Biochemist: The target is 3-hydroxyacyl-ACP dehydratase from Bacteroidota: MKKLFTIESVTATEPGNFRATARLNTTHEVFQGHFPEVPILPGVCSLYLIRICTETILGKKLQYVAVGTCKFSSVVEPLREETLLMNAKTEVQEETNEIKVSAELQYGTHPVLKMQALMKEVGI

The starting nanobody, numbered sequentially, is: QVQLVESGGGLVQPGGRLRLSCAASGFTSSSYSMQWYRQSPGTERELVAAILGSDGYTDYGDSVKGRFTISRDNAKTTVYLEMNSLKPEDTATYYCSANKDGEQYWGRGTQVTVSS

Structure prediction before any mutation:
Amino acid sequence: MKKLFTIESVTATEPGNFRATARLNTTHEVFQGHFPEVPILPGVCSLYLIRICTETILGKKLQYVAVGTCKFSSVVEPLREETLLMNAKTEVQEETNEIKVSAELQYGTHPVLKMQALMKEVGI
Amino acid sequence: QVQLVESGGGLVQPGGRLRLSCAASGFTSSSYSMQWYRQSPGTERELVAAILGSDGYTDYGDSVKGRFTISRDNAKTTVYLEMNSLKPEDTATYYCSANKDGEQYWGRGTQVTVSS
């Protein structure tokens, strides 16, 4: 089965912050449905990508505790070969050791998702 | 202090094979991720292969997919890159990278030259 994302880079920008790039497999089965003219990237797929990239930067196994603010602009233009660009900030919460993540995901110049969430390390 | 040491580079003919190793030391735990990048003169550094996240998600650059394989030892101190069906376009300095707690570390690189 073909992957939905090919992650091209995950780069630390400042302590705890990172930038990631990925290519979207626009022919993936997830885009087959009732929206042939306006393909939609499901929010759970975006959350997965954010978690994988965050885990990569922090070197930890993480799980979501809560997803707070989440704004979608779900338009994907597959005929325009564009890059998924993620910019994220992470901050360890001193009292709980949970990780606050603020992430923005764009496809080309089009916003896909803005999100704030809490994650925790698995096995603590 | 953290150190990443690449080895296994060299001169090889087109169609040949090489295995790169990257040994990590100085981390206080085995909780870190490791990747391979490469760079040719006049180009940007590009991701070649990675074990991303915590669940063994692997990814490859399009130009190496199906030819290169990334793996990591059970102790998680060494990452390998098995390179098969090598082409002149694979000529580059190959860098090991690791991430922990939001910091990114780099090795000094190992040269791979594919030439007849």

Structural biologist: Every structure here, and every gain or loss, is a computational estimate rather than a measurement.

Biochemist: What does glycine 102 to leucine do in the nanobody's CDR3 loop?

Structural biologist: It ranks worse, so the start remains the working design. Neither version has a reliable placement on the target, so contacts cannot explain why.

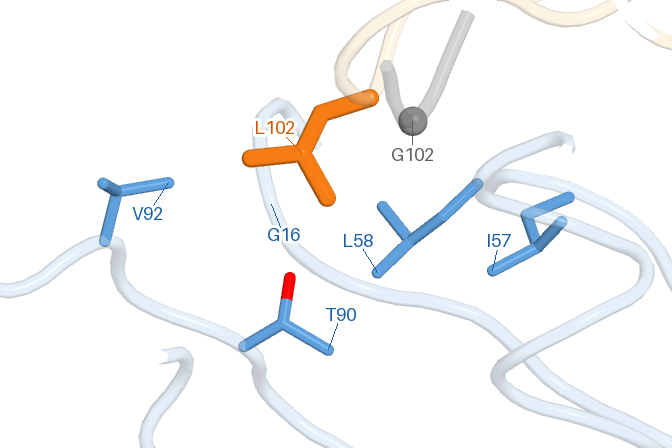
Glycine 102 to leucine near target Ile57 and Leu58, with the old side chain gray, the new one orange and target residues blue. These views use one predicted model apiece and draw its polar contacts as dashes; the discussion ignores those that don't recur across predictions.

Biochemist: How about threonine 58 to glutamate in CDR2, with lysine 100, aspartate 101 and glutamine 104 each to phenylalanine in CDR3?

Structural biologist: That scores below the start and is dropped. CDR3 becomes much more hydrophobic, but the docking stays uncertain and no single swap can be blamed.

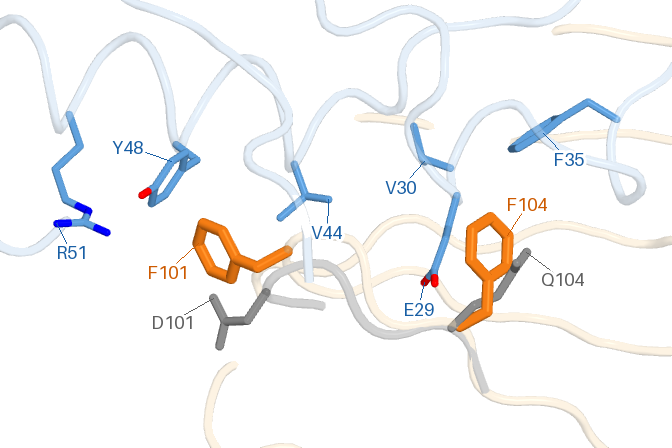
Aspartate 101 and glutamine 104 to phenylalanine, overlaid near target Phe35, Tyr48 and Arg51.

Biochemist: And aspartate 59 to tryptophan, in CDR2?

Structural biologist: It is predicted to be damaging and is not kept. A large ring replaces a charge, but there is still no dependable interface to interpret.

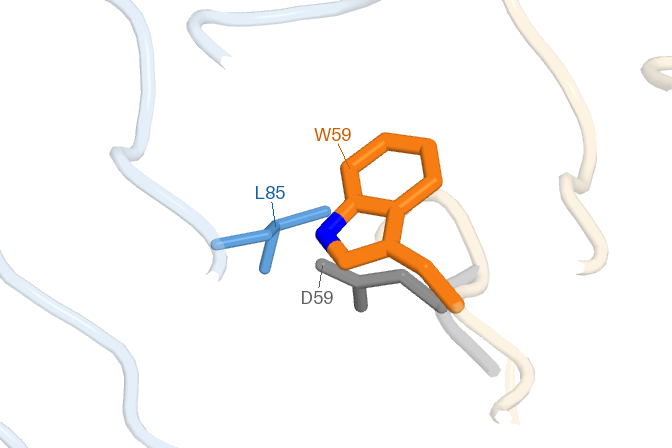
Aspartate 59 to tryptophan, overlaid near target Leu85.

Biochemist: What about serine 54 to aspartate, in the same loop?

Structural biologist: This ranks better and becomes the working design. The nanobody now has a credible position, with its Leu52 against target Glu55, Gly59, Lys60 and Lys61. Asp54 itself makes no consistent contact. Its negative charge might suit that lysine-rich loop from a distance, but this is only an inference.

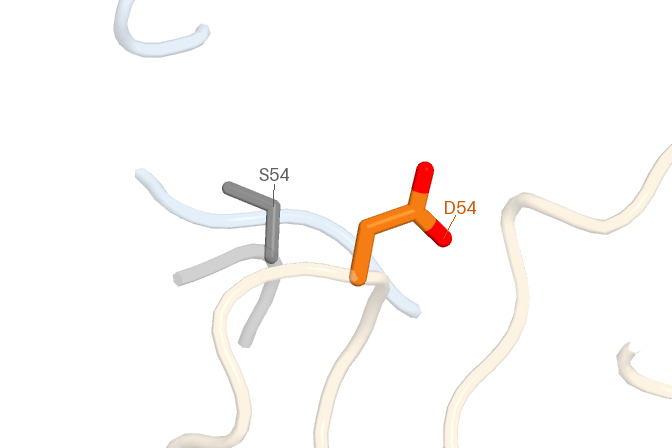
Serine 54 to aspartate, overlaid, with no target residue close enough to draw.

Biochemist: From there, what does serine 31 to tyrosine do in CDR1?

Structural biologist: It ranks far worse, so serine stays. Ser31 only grazes target Gly59, and with tyrosine the placement becomes unreliable. A bulky ring may be hard to fit beside that loop.

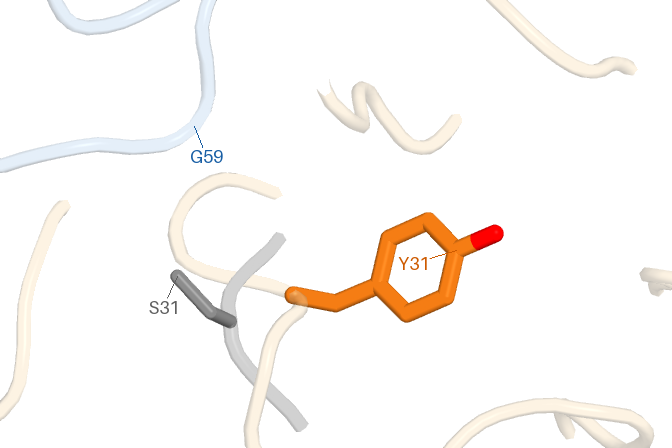
Serine 31 to tyrosine beside target Gly59.

Biochemist: Suppose a step combines tyrosine 32 to asparagine and glutamine 35 to serine in CDR1 with leucine 52 and tyrosine 57 each to phenylalanine in CDR2.

Structural biologist: The result scores far below the working design and is discarded. Beforehand, Leu52 nestles against the target, while Tyr32 brushes target Gly59, Gln35 target Thr56, and Tyr57 target Tyr48 and Ile52. Afterwards no clear docking remains. Leu52 has the most packing to lose, but its effect is not isolated.

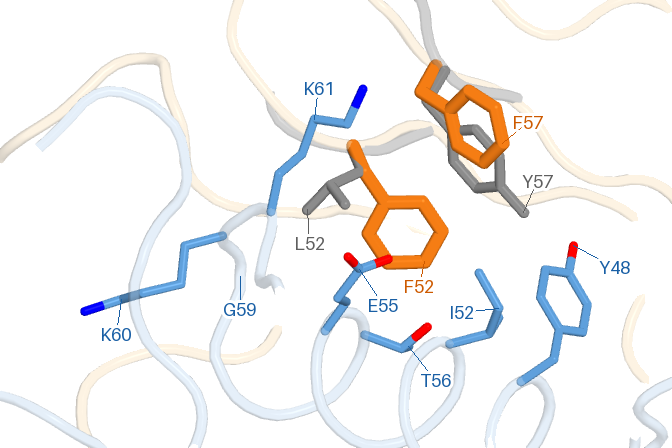
Leucine 52 and tyrosine 57 to phenylalanine, overlaid near target Tyr48, Ile52, Glu55 and Lys61.

Biochemist: And glutamine 35 to alanine alone?

Structural biologist: That ranks worse, and glutamine stays. Its contact with target Thr56 is slight, yet trimming it to a methyl leaves the docking uncertain. So faint a contact hardly explains the result.

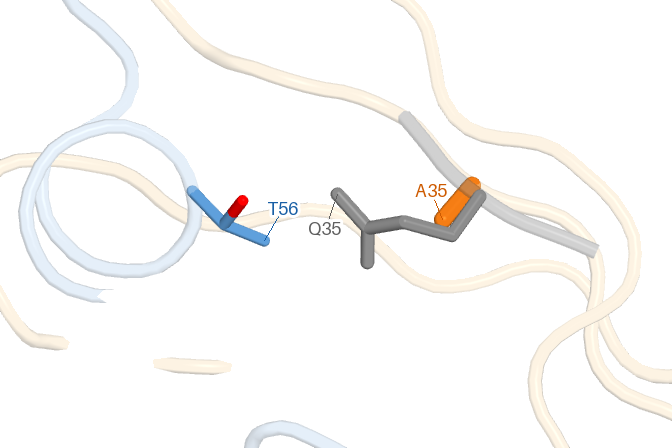
Glutamine 35 to alanine beside target Thr56.

Biochemist: What comes of asparagine 99 to serine, in CDR3?

Structural biologist: The modelled interface improves, and Ser99 joins Asp54 in the working design. Asn99 rests against target Thr56 and Ile57, whereas serine keeps only Ile57. Meanwhile, nanobody Ser33 gains packing against target Thr56, and nanobody Tyr57 against target Ile52. The shorter side chain may let the other loops settle onto this helix.

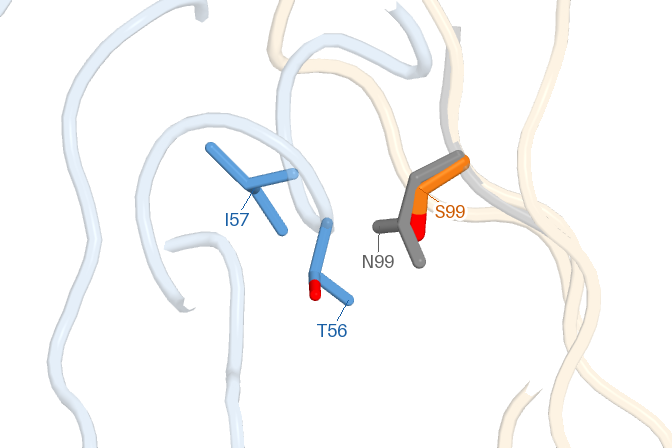
Asparagine 99 to serine beside target Thr56 and Ile57.

Biochemist: How does leucine 52 to tryptophan fare on that background?

Structural biologist: Far worse in the ranking, so it is set aside. Tryptophan keeps target Glu55 and adds Thr56, but gives up leucine's contacts with Gly59, Lys60 and Lys61. Nanobody Tyr57 also loses its packing against target Ile52. In this arrangement, the larger ring seems to disturb its neighbours' fit.

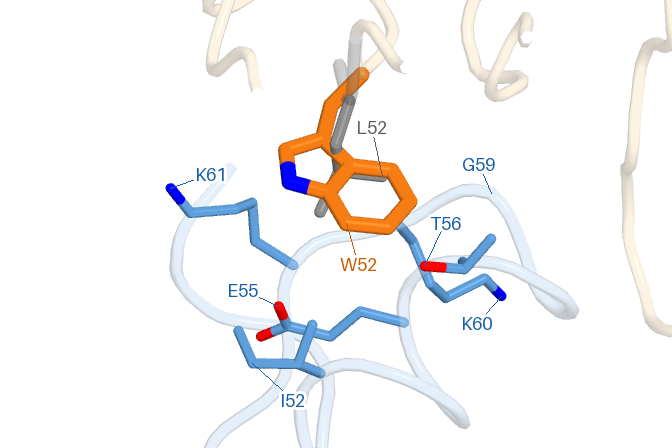
Leucine 52 to tryptophan among target Glu55, Thr56, Gly59, Lys60 and Lys61.

Biochemist: Take aspartate 55 to serine and aspartate 59 to leucine in CDR2, plus glycine 102 to proline and glutamate 103 to leucine in CDR3.

Structural biologist: The set is predicted to be severely damaging and is dropped. Asp55 and Asp59 form salt bridges with target Lys61 and Lys3, respectively. Gly102 makes a backbone hydrogen bond with target Ile57, and Glu103 skims target Pro15 and Ile57. The variant has no trustworthy placement. Neutral side chains cannot keep those bridges, and proline lacks a backbone NH, so several causes are plausible.

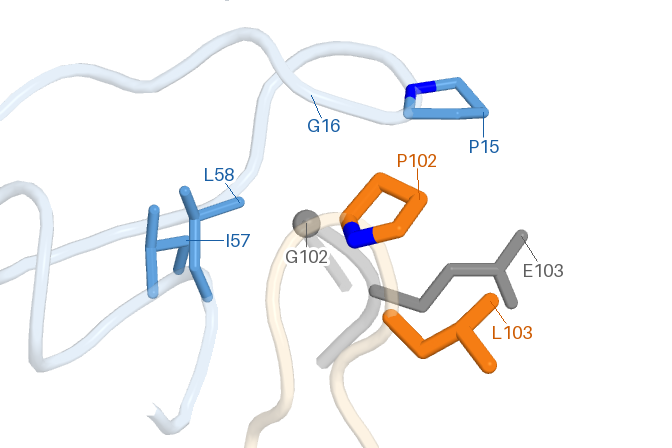
Glycine 102 to proline and glutamate 103 to leucine, overlaid near target Pro15, Ile57 and Leu58.

Biochemist: What about serine 31 to leucine, aspartate 55 to glycine, glycine 102 to alanine and glutamine 104 to glutamate, across all three loops?

Structural biologist: They rank far worse, and none is kept. In the working design, Ser31 hydrogen-bonds to the backbone of target Gly59, and Gln104 to that of target Val10 and Ala12. Leucine's side chain cannot hydrogen-bond, charged glutamate cannot donate a hydrogen bond, and glycine cannot bridge to target Lys61. Alanine might also strain the backbone link to target Ile57. Any of these could explain why the docking becomes uncertain.

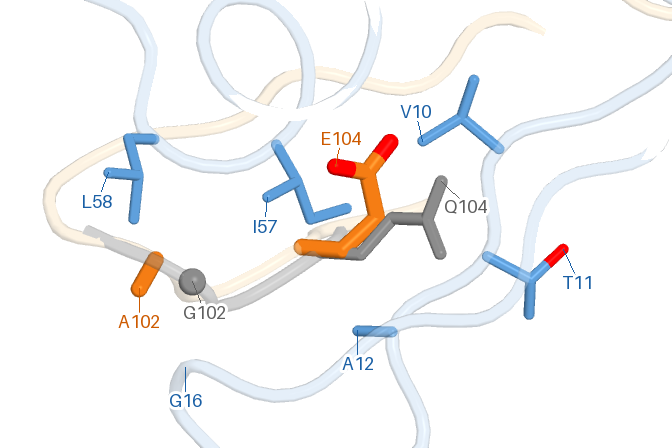
Glycine 102 to alanine and glutamine 104 to glutamate, overlaid near target Val10, Ala12 and Ile57.

Biochemist: And serine 31 to leucine and glycine 102 to alanine, now with tyrosine 32 to arginine and serine 99 to isoleucine?

Structural biologist: This scores far below the working design, which stands. The small residues meeting target Gly59 and Ile57 all grow, and a positive charge replaces Tyr32 near the target's lysine-rich loop. No convincing placement survives, perhaps through crowding or repulsion.

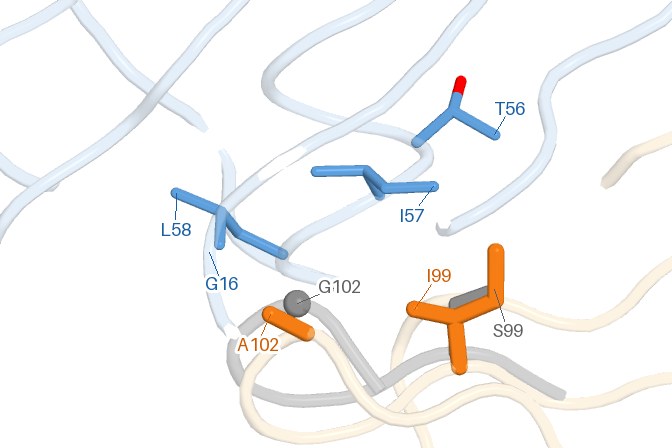
Serine 99 to isoleucine and glycine 102 to alanine near target Thr56, Ile57 and Leu58.

Biochemist: Consider leucine 52 to phenylalanine, tyrosine 57 to lysine, aspartate 59 to proline and serine 99 to alanine.

Structural biologist: The modelled interface deteriorates sharply, and the step is discarded. It alters Leu52's packing, Tyr57's contact with target Ile52 and Ser99's with target Ile57, and removes the charge paired with target Lys3. The variant cannot be placed reliably, and the effects cannot be separated.

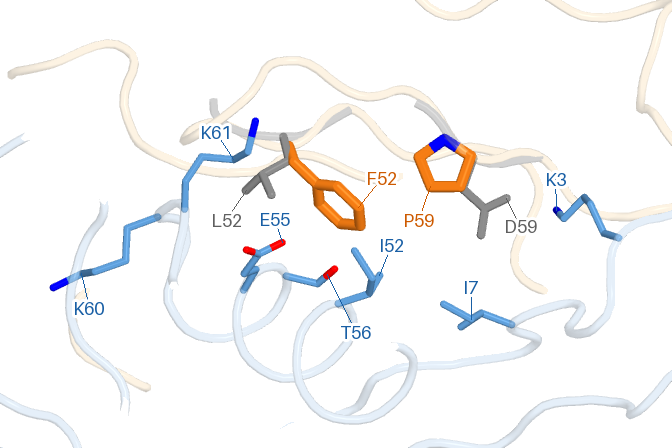
Leucine 52 to phenylalanine and aspartate 59 to proline, overlaid near target Lys3, Glu55 and Lys61.

Biochemist: What does serine 31 to tyrosine do now that Ser99 is present?

Structural biologist: It again ranks far worse, and serine stays. Tyrosine trades the hydrogen bond to target Gly59 for packing against target Lys60, while nanobody Leu52 loses its own contact with that lysine. The new contact apparently costs more than it brings.

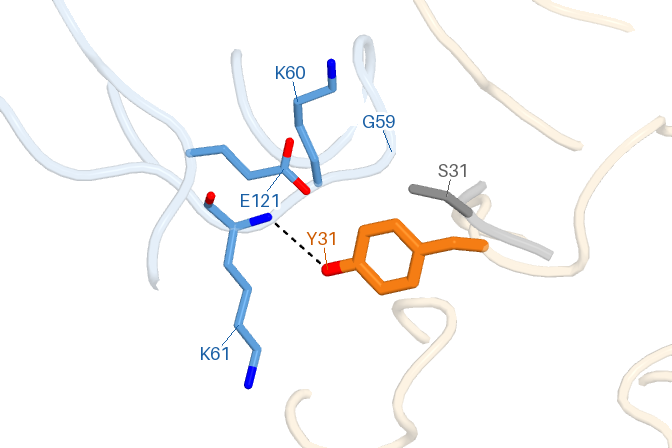
Serine 31 to tyrosine near target Gly59, Lys60 and Lys61.

Biochemist: How about phenylalanine 27 to tryptophan in CDR1, with leucine 52 to tryptophan, aspartate 54 to serine and serine 99 to asparagine?

Structural biologist: This ranks far better and becomes the working design. The nanobody shifts, and Trp52 now lies against target Ile7, Ser9, Val10 and Thr56, spanning strand and helix, with a hydrogen bond to the Ile7 backbone. Tryptophan offers both a broad face and a ring NH for such a site. Unlike Asp54, the restored Ser54 engages the target, hydrogen-bonding to Glu55 and leaning on Lys61. Asn99 retains the contact with target Ile57, and position 27 has no steady contact before or after.

Elsewhere, nanobody Gly53 and Asp55 gain hydrogen bonds to target Thr56 and Tyr48, respectively, and Ser33's bond moves from that threonine's backbone to its side chain. Nanobody Gln35 and Tyr37 lose their packing against target Thr56 and Ser9.

Since Trp52 alone ranks far worse, its value evidently depends on context. Perhaps Asp54 disfavors this arrangement by repelling target Glu55, but no single swap can take the credit.

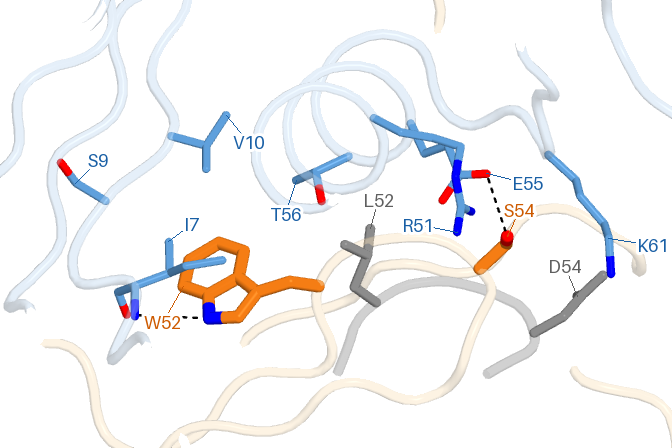
Leucine 52 to tryptophan and aspartate 54 to serine, overlaid near target Ile7, Val10, Glu55 and Thr56.

Biochemist: And aspartate 55 to phenylalanine, threonine 58 to aspartate and aspartate 59 to threonine in CDR2, with aspartate 101 to tryptophan in CDR3?

Structural biologist: That scores far below the working design and is dropped. Phe55 rests on target Lys61 but forfeits aspartate's bonds to target Tyr48 and Arg51. Thr59 keeps the hydrogen bond to target Ile7, while the salt bridge with target Lys3 passes to Asp58. Trp101 keeps the backbone bond to target Leu58 but loses the bridge to Lys60. The lost polar pairings probably outweigh the new packing, including nanobody Tyr32 on target Gly59 and Asn99 on target Thr56.

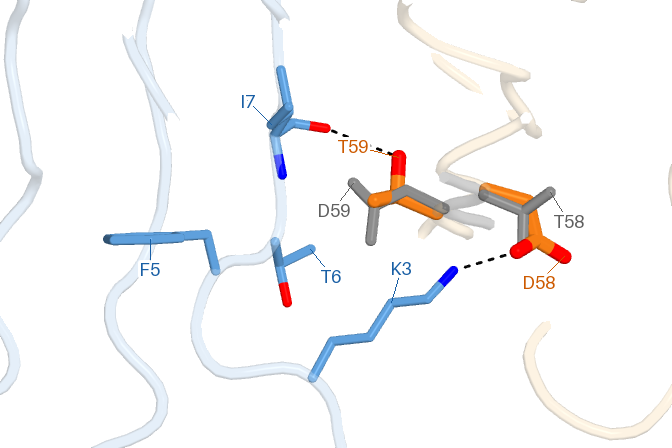
Aspartate 59 to threonine and threonine 58 to aspartate near target Lys3, Thr6 and Ile7.

Biochemist: Which design is best overall?

Structural biologist: The one carrying Trp27 and Trp52, its only differences from the start now that positions 54 and 99 have reverted. It ranks far better than the start and has a confidently predicted interface: QVQLVESGGGLVQPGGRLRLSCAASGWTSSSYSMQWYRQSPGTERELVAAIWGSDGYTDYGDSVKGRFTISRDNAKTTVYLEMNSLKPEDTATYYCSANKDGEQYWGRGTQVTVSS

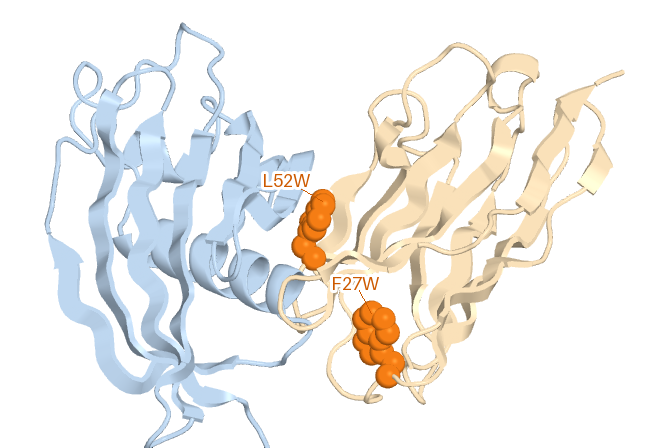
The whole final complex, with the target pale blue, the nanobody pale orange and side chains that differ from the start as orange spheres.

Biochemist: So what does this target want from a binder?

Structural biologist: The predictions favor an interface led by CDR2, with aromatics spanning the target's strand and helix: Trp52 against Ile7, Val10 and Thr56, and Tyr57 against Lys3, Ile7, Tyr48 and Ile52. Trp52 is favored in company with Trp27, Ser54 and Asn99. Around these, nanobody aspartates 55, 59, 101 and framework 62 pair with target Arg51, Lys3, Lys60 and Arg23, respectively. Small binder residues supply close contacts: Ser31 at target Gly59, Ser33 and Gly53 at Thr56, Ser54 at Glu55, and Gly102 at Ile57.

The predictions disfavor a bulky ring at binder position 31. They also argue against stripping those aspartates or enlarging Gly102, although that evidence comes mostly from combined swaps.